# Editing a nanobody against a DUF5615 family PIN-like protein

The target, a DUF5615 family PIN-like protein from Pseudomonadota: MKFFFDNNLPPALAKALHALSEPTGHSASHLRDMFPAAIPDAEWIDALASESGWSIVTHDKLNKGLEREALRRAGLIVFFLDRGWSNHSFWDKAHNLVRWCPRIIDQSGGMRGGAAFKVPYNFSGKGQFEQVIL

The starting nanobody, numbered sequentially along its chain: EVQLVESGGGQVETGGSLRLSCQASGSILDLDEVAWFRQRPGKEREFVATIQIESGTLTYGSSVKGRFTISRDNAKSTVYLQMNSLKPEDTAVYYCYAREGKVESWGQGTQVTVSS

All structures and outcomes are computed rather than measured, with each effect judged by comparing predicted interfaces.

## CDR2 and the surface around target Pro36

What does T57L do in the binder's CDR2? Computed binding stays about level, so the starting sequence remains the working design. Thr57 only grazes target Asp33, whereas leucine rests against target Met34. That added hydrophobic contact brings no clear benefit.

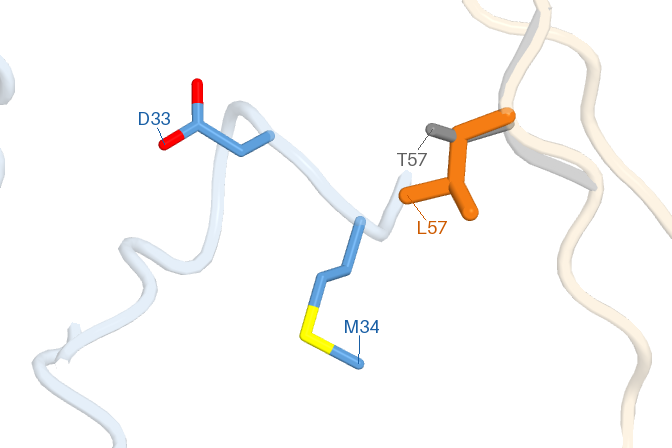
T57L beside target Asp33 and Met34, with the old side chain gray, the new one orange and the target's residues blue. Each close-up shows one of several predicted models, with close polar atoms joined by dashes; the description keeps to bonds found in a majority of the models.

How does Y97F in CDR3 fare? It underperforms in silico and is dropped. Tyr97 lies against target Pro36 and Ala38, but with phenylalanine the binder cannot be placed reliably. Only the hydroxyl is removed, which suggests that its polarity or hydrogen bonding matters.

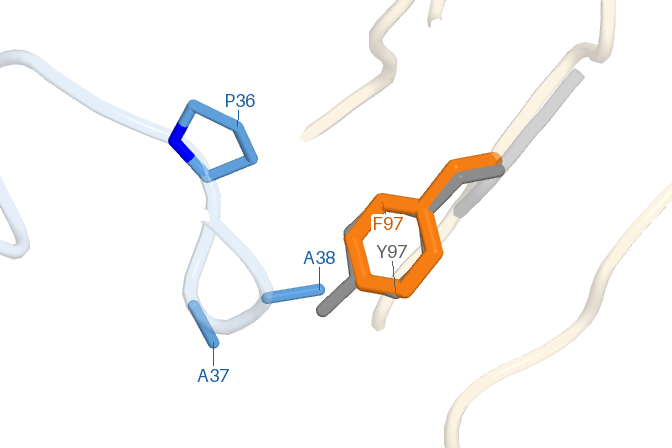
Y97F with target Pro36, Ala37 and Ala38.

What follows when A35G in CDR1 is paired with T50V in CDR2? The variant is comparable by the score, and neither edit is kept. Glycine gives up the contact between binder Ala35 and target Pro36. Valine, similar in shape to threonine, still touches target Phe35 and Pro36.

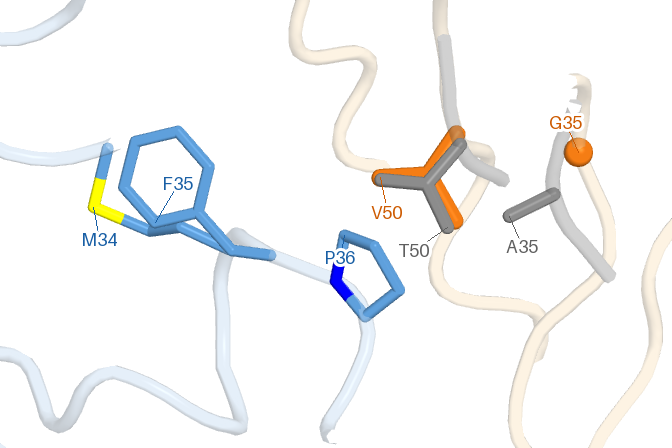
A35G and T50V near target Met34, Phe35 and Pro36.

What is the effect of Q52Y in CDR2? Computed binding goes down, so Gln52 stays. The glutamine sits against target Asp33, while the tyrosine variant has no dependable placement. A bulky ring may fit this spot poorly.

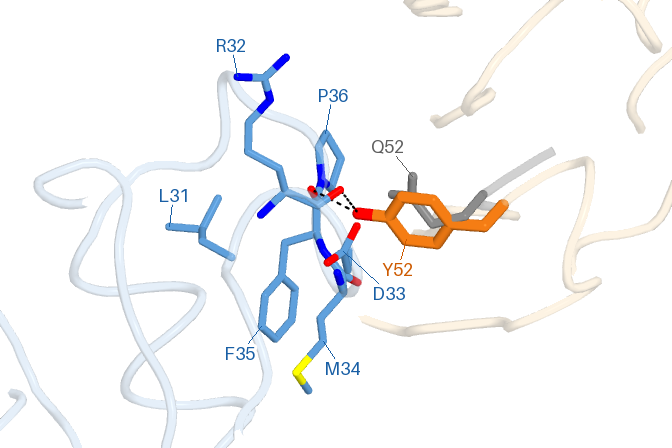
Q52Y alongside the target stretch from Leu31 to Pro36.

How do T50I and Y97I perform together? The pair is inferior by the score and is discarded. Binder Thr50 and Tyr97 both meet target Pro36, and with two isoleucines the modelled complex becomes uncertain. The fit around the proline may suffer, but either edit could be responsible.

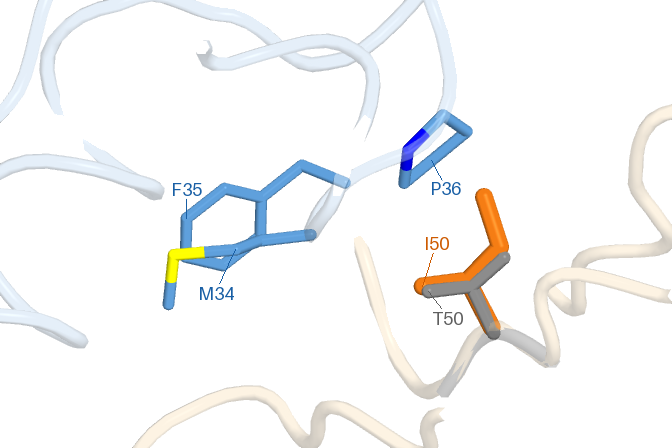
T50I laid onto the working design's pose, near target Met34, Phe35 and Pro36.

## The CDRs along target Arg32 to Ala38

What happens with T59I in CDR2 plus E104Y in CDR3? The variant underperforms in silico and is set aside. Thr59 hydrogen-bonds to the backbone of target Met34 and touches target Phe35, while Glu104 skims target Ala37 and Ala38. An isoleucine side chain cannot make that bond, but the new arrangement is too uncertain to establish a cause.

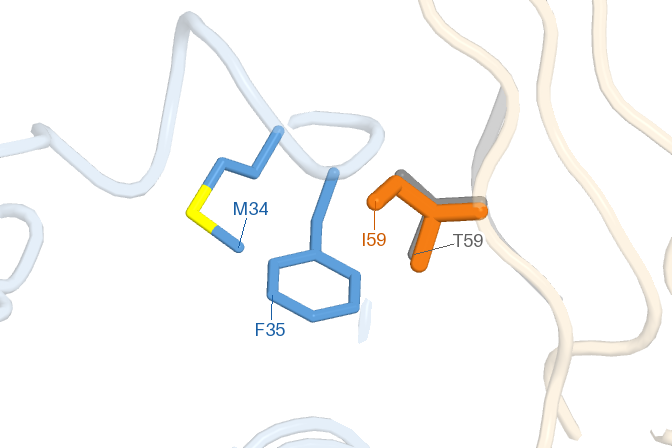
T59I next to target Met34 and Phe35.

Where does E33R in CDR1, combined with Y97F, leave the design? Computed binding falls, and both edits are dropped. Binder Glu33 contacts target Pro36 and hydrogen-bonds to the backbone of target Ala37, while the variant finds no reliable position. Since Y97F is already unfavorable alone, this round says little about arginine.

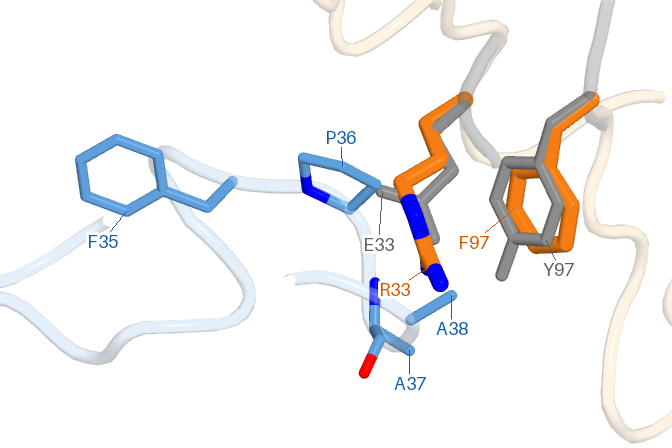
E33R and Y97F overlaid on the working design's pose, with target Phe35 through Ala38.

What comes of introducing two charges with T59D and Y97R? The result is inferior by the score and is not retained. The original residues flank the target's largely nonpolar stretch of Phe35, Pro36 and Ala38. Burying charges there could be costly, though the variant yields no trustworthy contacts to confirm this.

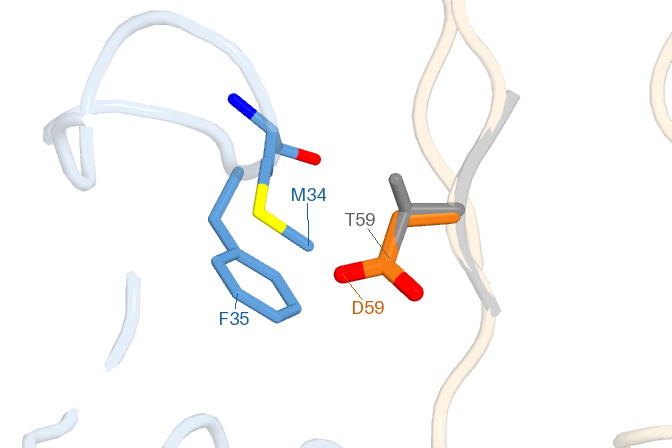
T59D superimposed on the working design's pose, beside target Met34 and Phe35.

How does the design respond to Q52R with the CDR3 edit R99K? Computed binding goes down, leaving the working design unchanged. Gln52 touches target Asp33, and Arg99 lies near the similarly charged target Arg32. Lysine keeps that positive charge, and although Arg52 might in principle pair with the aspartate, no convincing complex emerges.

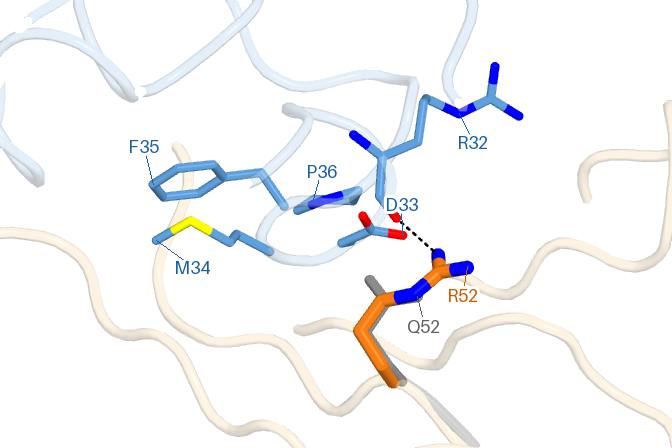
Q52R with target residues Arg32 through Pro36.

What does Y97R do by itself? It underperforms in silico, so Tyr97 stays. Tyrosine's packing against target Pro36 and Ala38 gives way to an uncertain placement. Taken with Y97F, this suggests that the position prefers a ring and a hydroxyl together.

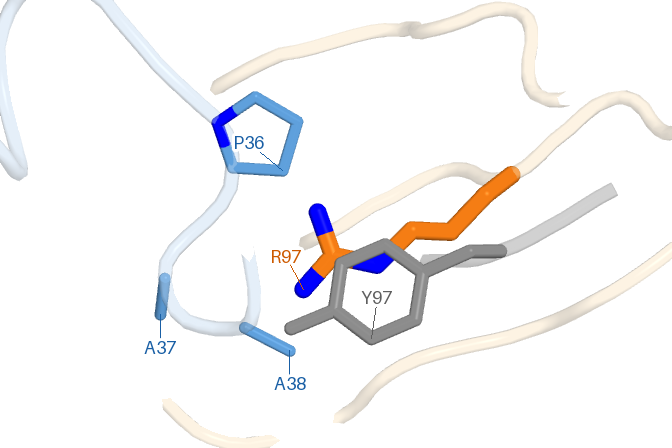
Y97R near target Pro36, Ala37 and Ala38.

What results from A35Y together with T50Q? By the score the variant is inferior, and it is left behind. Binder Ala35 and Thr50 are small residues lying against target Pro36. Larger ones may crowd the proline, although their contacts cannot be modelled with confidence.

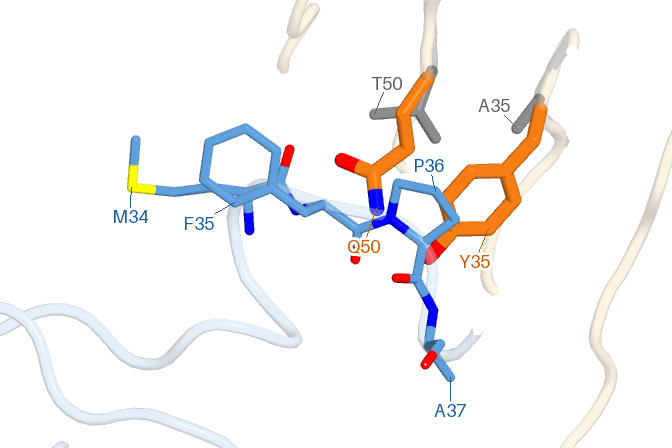
A35Y and T50Q laid onto the working design's pose, with target Met34 through Ala37.

How does the pairing of E33Y and T59Q turn out? Computed binding drops, and neither edit carries forward. Both original residues hydrogen-bond to the target backbone, Glu33 at Ala37 and Thr59 at Met34. Changing their shape and reach may disrupt those bonds, but the variant's position is unresolved.

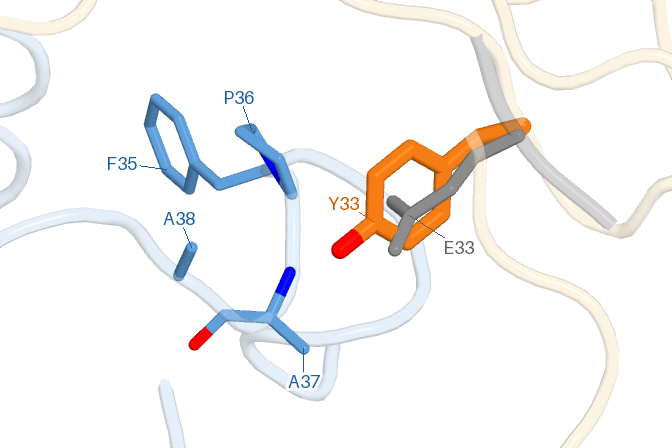
E33Y overlaid on the working design's pose, near target Phe35 through Ala38.

## CDR3 and the flanks of the target loop

What does E104V change in CDR3? The variant outperforms the working design in silico and replaces it. Glu104 only brushes target Ala37 and Ala38, and valine makes no consistent contact with the target. The contacts therefore do not explain the gain.

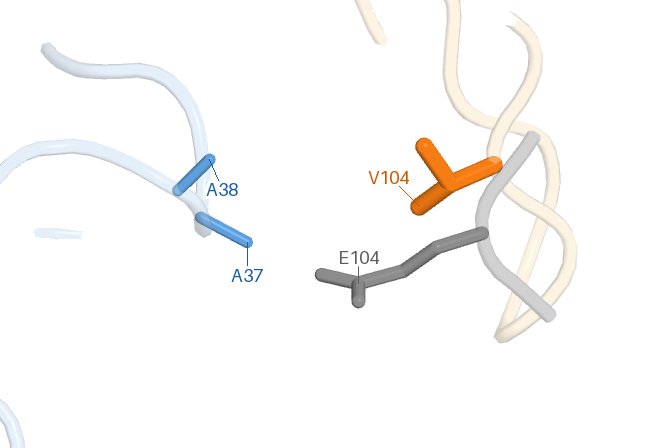
E104V beside target Ala37 and Ala38.

With Val104 in place, what do E33Q and T59L do? Computed binding goes up sharply, and both join the working design. Binder Gln33 hydrogen-bonds to the backbone of target Arg32, replacing glutamate's contacts with target Pro36 and Ala37. Leu59 gives up threonine's hydrogen bond and nestles against target Met34, Phe35 and Glu51, the first two being natural partners for a hydrophobic side chain.

Elsewhere, binder Gln52 gains packing against target Met34 and a hydrogen bond to its backbone, while binder Lys65 bonds to the backbone of target Ser50. Binder Thr50 loses touch with target Phe35, as does Tyr97 with target Ala38. The interface appears to resettle, and neither edit can be credited alone.

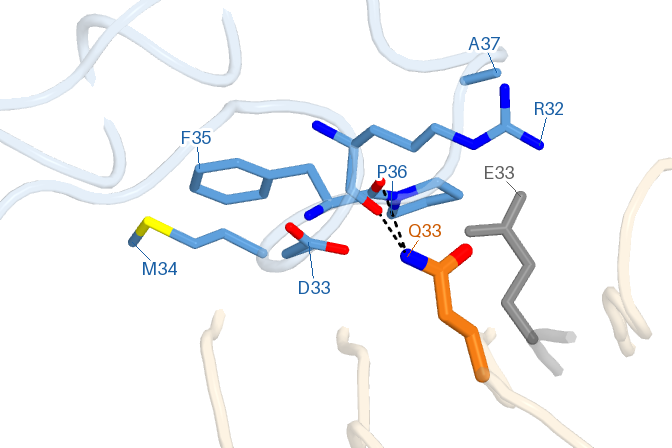
E33Q along the target stretch from Arg32 to Ala37.

What if Q33Y is then combined with L59T? The variant is far inferior by the score, so Gln33 and Leu59 remain. The edits replace the amide that bonds to target Arg32 and shorten the side chain covering target Met34, Phe35 and Glu51. No reliable complex is predicted, and either loss could contribute.

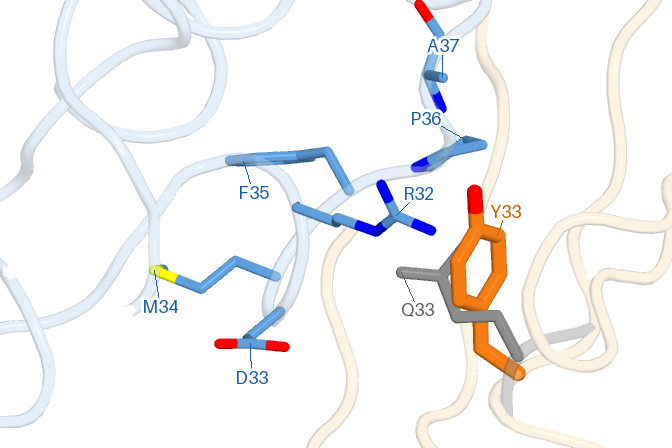
Q33Y superimposed on the working design's pose, with target Arg32 through Ala37.

How do L29S in CDR1 and K102D in CDR3 fare? Together they outperform the working design in silico, and both are kept. Lys102 barely reaches target Arg32, whereas Asp102 forms a salt bridge with it, and binder Arg99 now also rests against that arginine. Binder position 29 has no persistent target contact before or after. Charge reversal is the likelier explanation, though it is not tested separately.

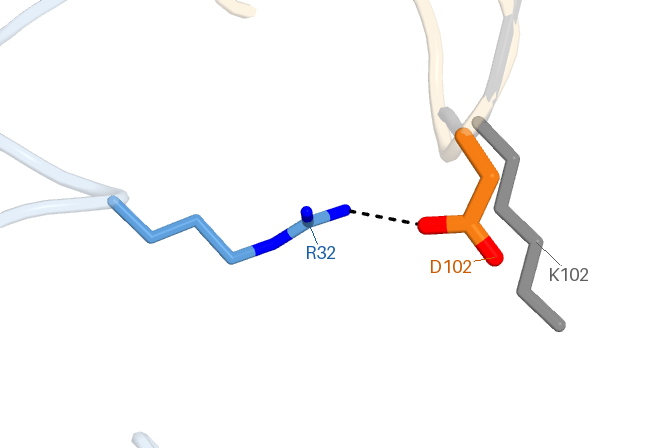
K102D next to target Arg32.

## The whole interface

The best design carries L29S, E33Q, T59L, K102D and E104V. Its computed binding is far above that of the start, and its interface is predicted with confidence.

Its sequence: EVQLVESGGGQVETGGSLRLSCQASGSISDLDQVAWFRQRPGKEREFVATIQIESGTLLYGSSVKGRFTISRDNAKSTVYLQMNSLKPEDTAVYYCYAREGDVVSWGQGTQVTVSS

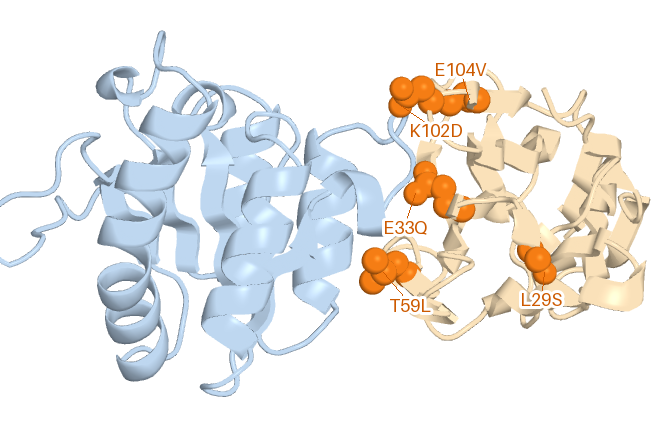
The final complex, with the target pale blue, the binder pale orange and the side chains that differ from the start as orange spheres.

The predictions favor a binder that wraps the target loop from Phe35 to Ile39 in aromatic and small side chains. The binder's framework residues Phe37, Phe47 and Trp106, never edited here, supply rings, while its compact Ala35 and Thr50 meet target Pro36. Tyrosine is preferred at binder position 97, where in the final model it touches that proline and hydrogen-bonds to the backbone of target Ala37.

Around this core, the favored binder uses Gln33 and Gln52 to hydrogen-bond to the target backbone, and hydrophobic Leu59 to cover target Met34 and Phe35. It also offers complementary charges, Asp102 for target Arg32 and Lys65 for target Glu51. Valine is favored over glutamate at binder position 104, for reasons that remain unclear.

The predictions argue against phenylalanine or arginine at binder position 97 and tyrosine at 52. They also discourage bulky replacements at 33, 35 and 50, though that evidence comes only from paired edits.